# A minibinder against the RsbRD N-terminal domain

An arginine projected from a target helix beside a hydrophobic patch of tryptophan, leucine and methionine, offering a binder both a positive charge and a long aliphatic stem. It belonged to a bacterial protein, the RsbT co-antagonist protein RsbRD N-terminal domain-containing protein, against which a 65-residue minibinder was varied.

Target sequence: MKQPVIRKKNILFNRFVKLIEENYESLTQIFMNDLLRHPETTAYRGIDRDLIYQSSAYIFKDLSKWISREFSKEKIEERYAKIGRDRFEMGIPVHQVIKGLILQRRHIWLFVMDKMYDDKTDYMEALEVNNRVTLYFDRAMLSALKGYNEMINRQLR

Starting binder sequence: MKEEWRKLLLELRDVVREALERGEEAAVEAIERFIKSNPSYAIKLRMFVGLFDDAEDMLHYLEGI

Predicted complex (target, then binder):
Amino acid sequence: MKQPVIRKKNILFNRFVKLIEENYESLTQIFMNDLLRHPETTAYRGIDRDLIYQSSAYIFKDLSKWISREFSKEKIEERYAKIGRDRFEMGIPVHQVIKGLILQRRHIWLFVMDKMYDDKTDYMEALEVNNRVTLYFDRAMLSALKGYNEMINRQLR
Amino acid sequence: MKEEWRKLLLELRDVVREALERGEEAAVEAIERFIKSNPSYAIKLRMFVGLFDDAEDMLHYLEGI
Repeated sequence: MKQPVIRKKNILFNRFVKLIEENYESLTQIFMNDLLRHPETTAYRGIDRDLIYQSSAYIFKDLSKWISREFSKEKIEERYAKIGRDRFEMGIPVHQVIKGLILQRRHIWLFVMDKMYDDKTDYMEALEVNNRVTLYFDRAMLSALKGYNEMINRQLR
Repeated sequence: MKEEWRKLLLELRDVVREALERGEEAAVEAIERFIKSNPSYAIKLRMFVGLFDDAEDMLHYLEGI
């Protein structure tokens, strides 16, 4: 059966994206456990866990929407600029904010590796997810840094 | 997590934990030997190892699986 044209155009039909969305609660909990015990993100240990859960689960729950171009680049940038400003107000050092995003991206890939077979089809679908997720988190990290820096500049005045 | 992959990661954890007692260089060598000993998983193992900054970072994750 030939469906390669449809699959090339729509990340929504990617098996790993569907699996992440179906398992978003457990994936969020696994990520949070790592974040809260990691030696490079210690500032998060003092933050309300419900806040961390809600701000983290969103990307996993609707992954296809966040990485499929359904949301504009500007929407992603505005969201993460706000996150950067909020993390400044919470007193989280900027390098820990960025490390937290790095860990979140790592956990998407770790989940994919856990579910993939060692075959060409799974490697190709995993690569598609990795490329789109990398772009998303590159934008997220840059925008969070910009939002954080806005707050630093306000404080200096 | 797949049964075979989980078993392999638990073996890697034990190898890395022991080797790190002798330092990062020993751990890197032990990881390389482990990959060569498991050729059917070599690509996947190299992709996995590449997610981490160093052996200590990797062991930190492996201790939680």

All structures and binding effects described here were predicted by computation, and none was measured. Each mutant was built on the best design so far, termed the baseline, and compared with it. Mutations always refer to the binder.

## The surroundings of target Arg106

The first mutant combined S40H and F52D. In the binder's loops, Ser40 had grazed target Asp118, and Phe52 had rested against target Arg106. The pair yielded a binder predicted to grip the target far less firmly than the baseline. No reliable complex emerged, so the new contacts were unknown. An aspartate might seem a natural partner for arginine, but it may have been a poor substitute for a ring lying along that side chain.

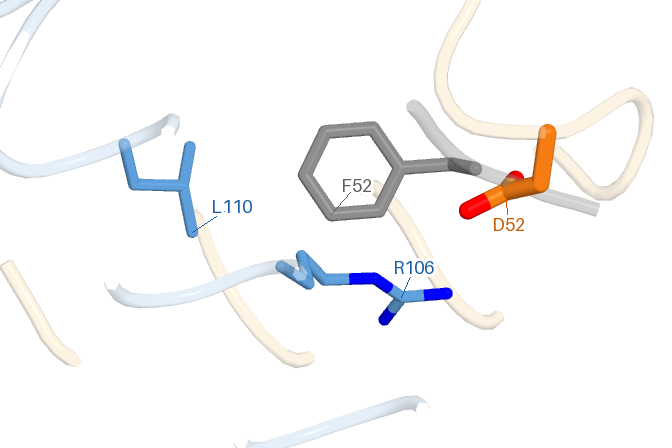
F52D, overlaid on the earlier pose near target Arg106 and Leu110, with the old side chain gray, the new one orange and target residues blue. In every panel, a dashed line is a polar contact in that particular model; the text goes by what most predictions agree on, which may be fewer bonds.

The next mutant carried F48K, F52I and H60S. Besides the contact of Phe52 with target Arg106, these affected Phe48, which covered target Leu110 and Met113, and His60, which lay against target Arg37, His38 and Pro39. With these mutations, affinity was expected to decrease. The binder could not be placed with certainty, although a lysine facing a hydrophobic patch was one plausible cost.

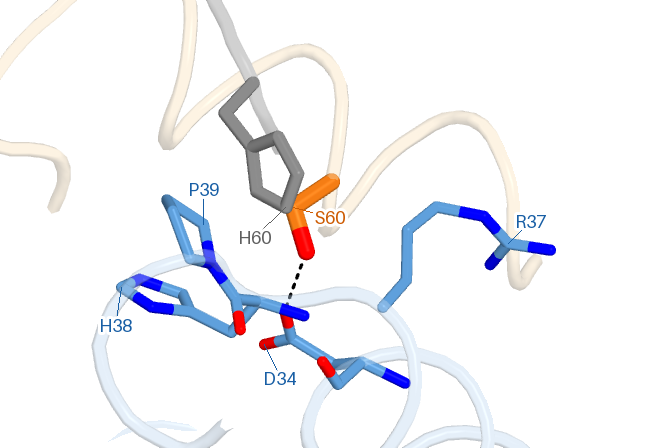
H60S beside target Asp34, Arg37, His38 and Pro39.

F52E and H60E replaced the rings that met target Arg106 and the Arg37 to Pro39 stretch. The double substitution greatly reduced predicted affinity and left the binding geometry unresolved. Both glutamates were introduced near target arginines, suggesting that complementary charge could not make up for the lost packing.

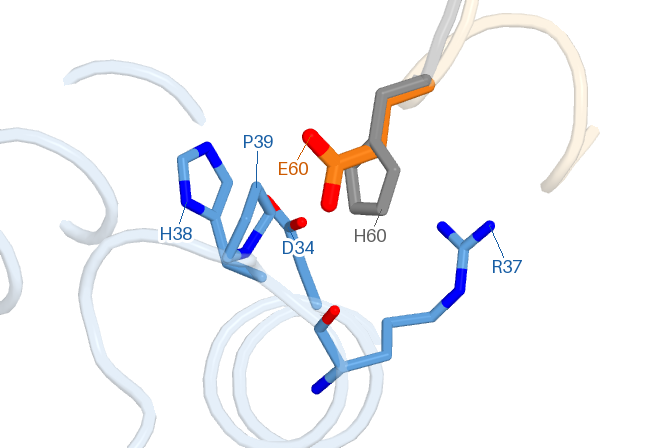
H60E, overlaid on the earlier pose near target Arg37, His38 and Pro39.

K2N altered a lysine that leaned on target Tyr117, while F52Q again removed the ring from target Arg106. Introducing both lowered computed affinity sharply, and no dependable pose was found. Every mutant lacking Phe52 had so far fared poorly, which was consistent with a need for that ring, though it was never changed alone.

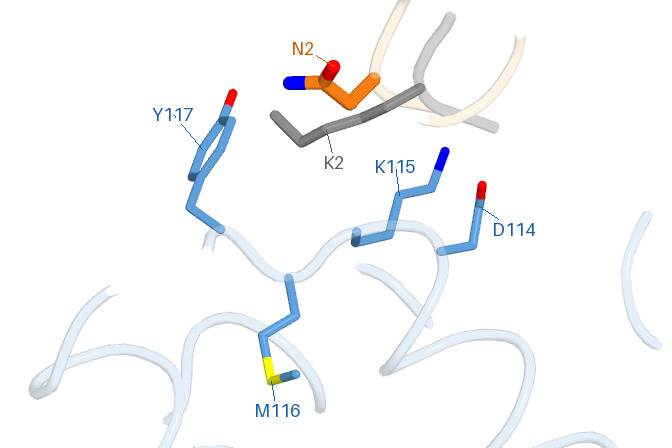
K2N near target Asp114, Lys115, Met116 and Tyr117.

## The binder's N-terminus and the target's central helix

K2R and Y61F were conservative changes to residues touching target Tyr117 and Leu110, respectively. They gave a binder modelled to hold the target about as firmly as the baseline, and were not kept. Arg2 only brushed target Asp114, while Phe61 preserved the Leu110 contact, so the tyrosine hydroxyl appeared to matter little.

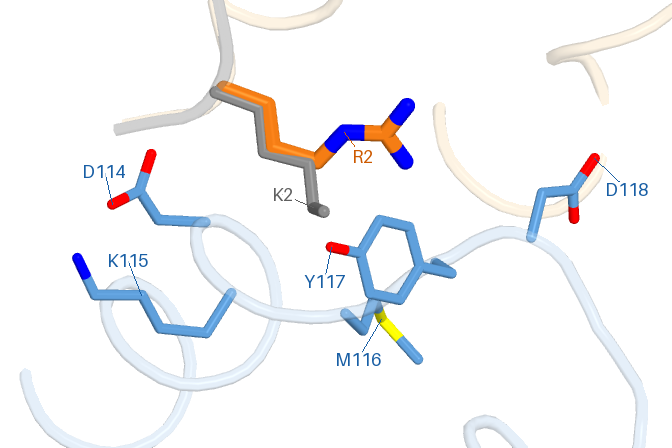
K2R alongside the target segment from Asp114 to Asp118.

K2Y was paired with F48R, changing the lysine at target Tyr117 and the ring over target Leu110 and Met113. In this case, affinity was predicted to fall. No trustworthy structure was available, but as with F48K, the expense of burying a charge against nonpolar side chains may have contributed.

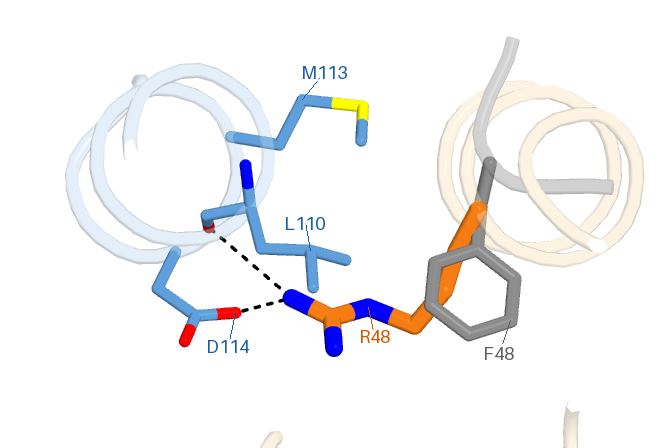
F48R facing target Leu110, Met113 and Asp114.

M1Y, K2A and L51A came together. Met1 had contacted target Asp114 and Lys2 target Tyr117, while Leu51 had nestled against target Trp109 and Leu110, its backbone hydrogen-bonded to Arg106. These substitutions reduced modelled affinity, and the binder's position became uncertain. The alanines probably offered less surface for packing, although their effect could not be separated from that of M1Y.

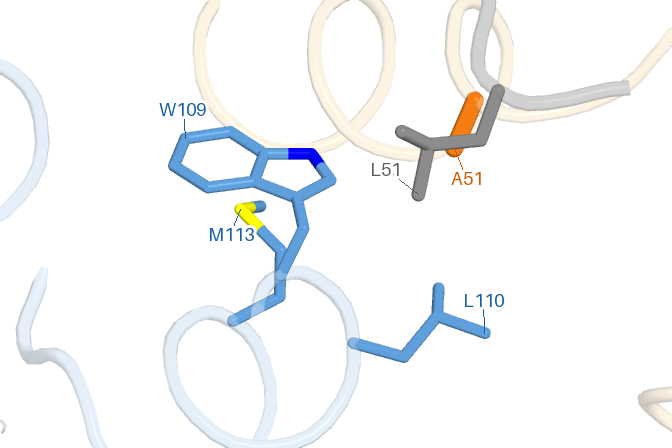
L51A beside target Trp109, Leu110 and Met113.

D57S was then combined with Y61F. Asp57 had formed a salt bridge with target Arg106 and a hydrogen bond with target His38, and Tyr61 had touched target Leu110. Introducing the pair lowered predicted affinity severely, leaving no credible pose. Because Y61F had been tolerated alongside K2R, the likelier cause was the loss of the carboxylate that paired with Arg106.

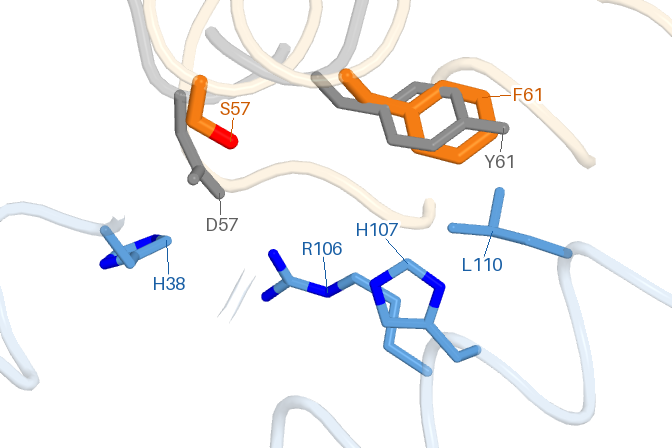
Y61F and D57S with target His38, Arg106, His107 and Leu110.

## The target loops at Asp118 and Pro39

K2R returned with V49A, so that the lysine on target Tyr117 changed together with a valine that had no persistent target contact. The resulting binder was predicted to grip about as firmly as the baseline, which remained the starting design. Arg2 lay against target Asp114 and Tyr117 and made a backbone hydrogen bond to Asp114, apparently without net benefit. Ala49 stayed out of the interface.

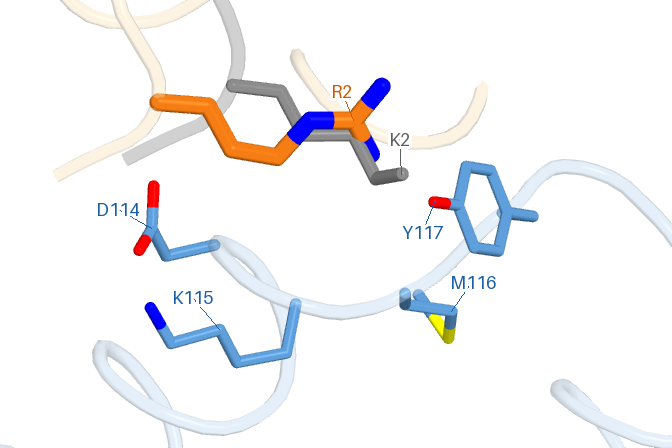
K2R with target Asp114, Lys115, Met116 and Tyr117.

In another mutant, K2R at target Tyr117 accompanied Y41K, at a loop tyrosine with no lasting hold on the target. With this combination, affinity was expected to increase, and both mutations entered the baseline. Lys41 formed a salt bridge with target Asp118. Arg2 packed against and hydrogen-bonded to target Asp114 and Tyr117, despite approaching the like charge of target Arg15. The added charge pair offered a plausible explanation, but neither mutation was tested alone.

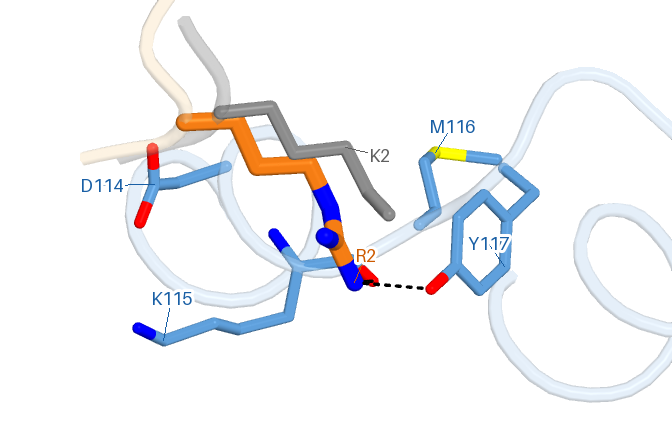
K2R next to the target stretch from Asp114 to Tyr117.

M1Y, R2W and H60Y placed large aromatic residues where Met1 had touched target Asp114, Arg2 had bonded to target Asp114 and Tyr117, and His60 had met target Arg37 and Pro39. The triple substitution reduced computed affinity. With no well-defined complex, lost polar contacts and crowding at the N-terminus remained only conjectures.

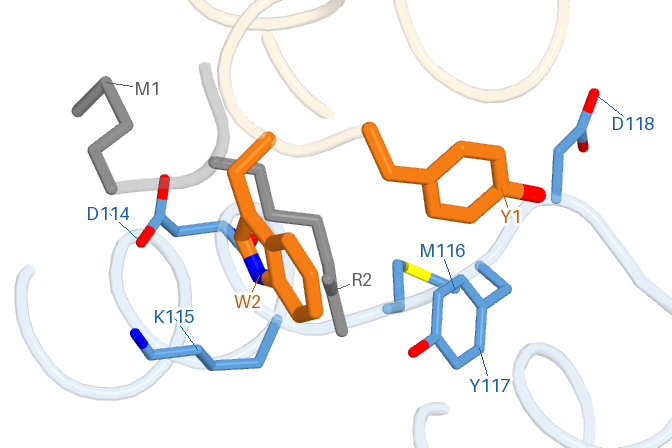
R2W and M1Y near target residues Asp114 to Asp118.

K41Y, F52Y and D57E changed the lysine paired with target Asp118, together with the ring and the carboxylate that engaged target Arg106. Introducing them lowered predicted affinity, and the binding mode could not be established. The reversion removed a charge suited to Asp118, and the Arg106 site may also have been sensitive to an added hydroxyl or methylene group.

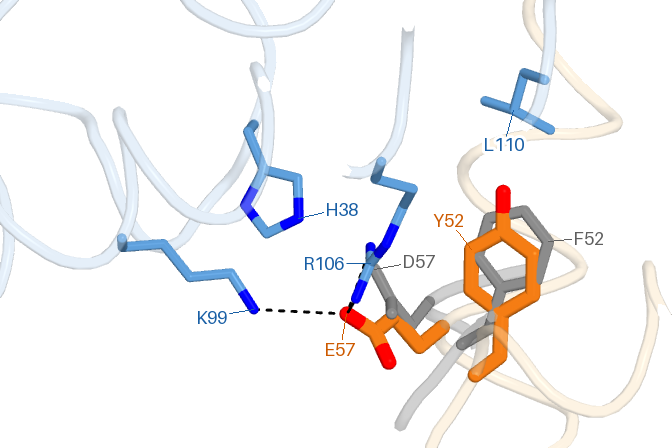
D57E and F52Y among target His38, Lys99, Arg106 and Leu110.

K44R and H60F followed. Lys44 had hydrogen-bonded to the backbone of target Met113 and Met116, while His60 had touched target Pro39 and made a backbone hydrogen bond to target Arg37. The mutant was modelled to grip more firmly and became the baseline. Arg44 retained the lysine's bonds and added a salt bridge to target Asp118, and Phe60 spread across target Arg37, His38 and Pro39. Either gain might have outweighed the contacts lost between binder Met47 and target Tyr123, and between binder Tyr61 and target His107.

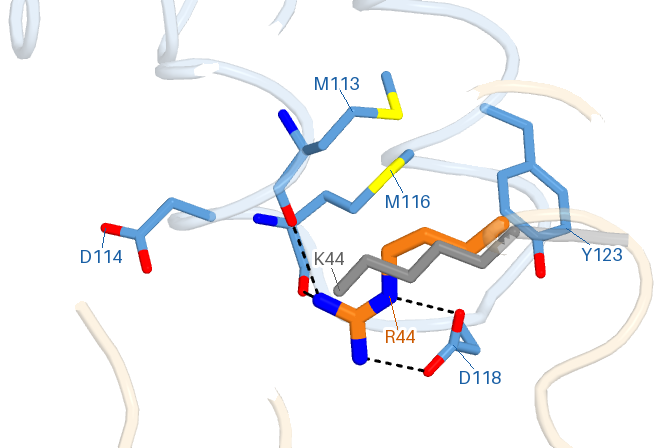
K44R with target Met113, Met116, Asp118 and Tyr123.

## The charged margins of the hydrophobic patch

L51E, D53E and G64S were introduced jointly. Leu51 had lain on target Trp109 and Leu110, Asp53 had paired with target Lys99 near the like-charged Glu40, and Gly64 had scarcely reached target Arg37. With these changes, affinity was expected to rise, and all were carried forward. Glu51 gained a salt bridge to target Arg105 while keeping the Trp109 contact and a backbone bond to Arg106. Glu53 reproduced the aspartate's contacts, and Ser64 hydrogen-bonded to Arg37. Elsewhere, binder Phe52 reached target Leu110, and the backbone of binder Met47 bonded to target Trp109. Polar residues seemed to suit these basic margins, though their separate contributions were unknown.

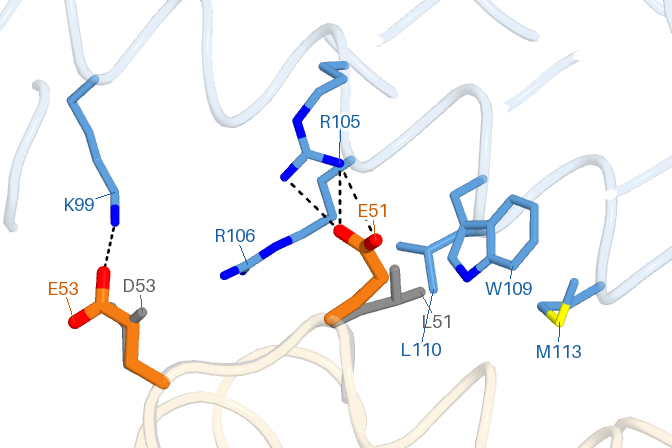
L51E and D53E with target Lys99, Arg105, Arg106 and Trp109.

R2S, E51L and Y61W altered the arginine at target Asp114 and Tyr117, the glutamate paired with target Arg105, and the tyrosine on target Leu110. The substitutions were roughly neutral for predicted affinity and were not adopted. Ser2 hardly met Asp114, and Leu51 exchanged the salt bridge for contact with Leu110, while the recent gains at binder Met47 and Phe52 disappeared. Trp61 extended to target Asp34 and His107, so broader packing may have offset the losses.

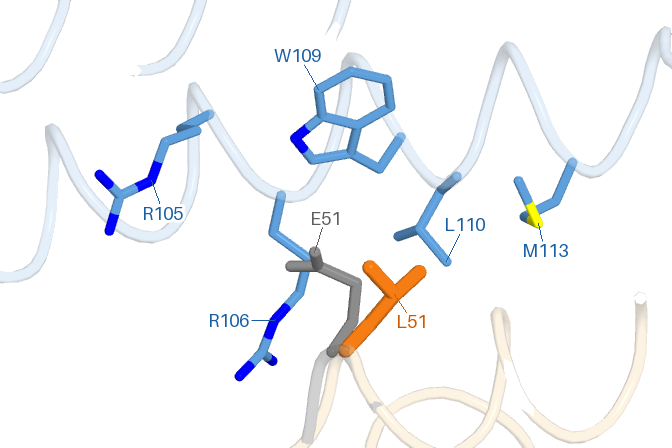
E51L beside target Arg105, Arg106, Trp109 and Leu110.

L8I changed a helical residue with no stable target contact, and K41R changed a lysine salt-bridged to target Asp118. Introducing them raised computed affinity, and both were retained. Ile8 remained away from the target, and Arg41 lay against Asp118 without the salt bridge. Binder Arg44 and Met47 gained packing on target Asp118 and Tyr123, respectively, while binder Glu4 came near the like charge of Asp118. These mixed changes did not clearly explain the improvement.

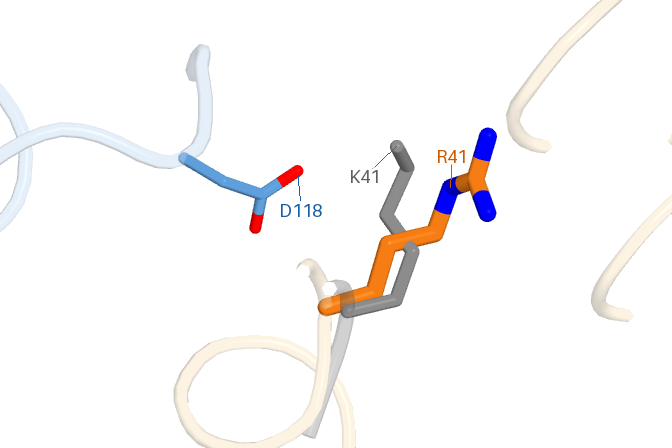
K41R next to target Asp118.

## The interface as a whole

This last mutant was the best design overall, with far stronger predicted binding than the start and a confidently modelled interface. It differed from the starting binder by K2R, L8I, Y41R, K44R, L51E, D53E, H60F and G64S.

Final binder sequence: MREEWRKILLELRDVVREALERGEEAAVEAIERFIKSNPSRAIRLRMFVGEFEDAEDMLFYLESI

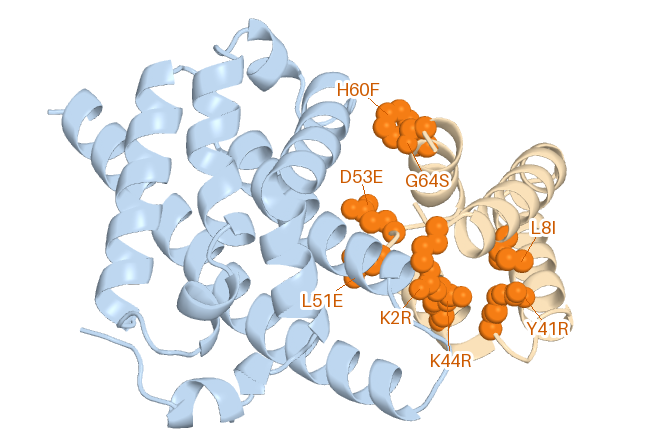
The final complex, with the target pale blue, the binder pale orange and the side chains that differ from the start as orange spheres.

The predictions favored a hydrophobic center, in which binder Trp5, Met47, Phe48 and an aromatic residue at position 61 covered target Trp109, Leu110 and Met113. Beside it, target Arg106 was best served by a ring and a carboxylate together, supplied by binder Phe52 and Asp57.

Around this center, they favored side chains matched to each margin. On the basic side, the binder placed acids at positions 51 and 53 against target Arg105 and Lys99, although leucine was also workable at 51, and set Phe60 and Ser64 against target Arg37. On the acidic side, binder arginines at positions 2, 41 and 44 addressed the target segment from Asp114 to Asp118, including its backbone.

The predictions argued against positive charge at binder position 48, replacement of Phe52 or Asp57, and alanine at position 51. Because every mutant carried several changes, each of these preferences remained an inference from combinations.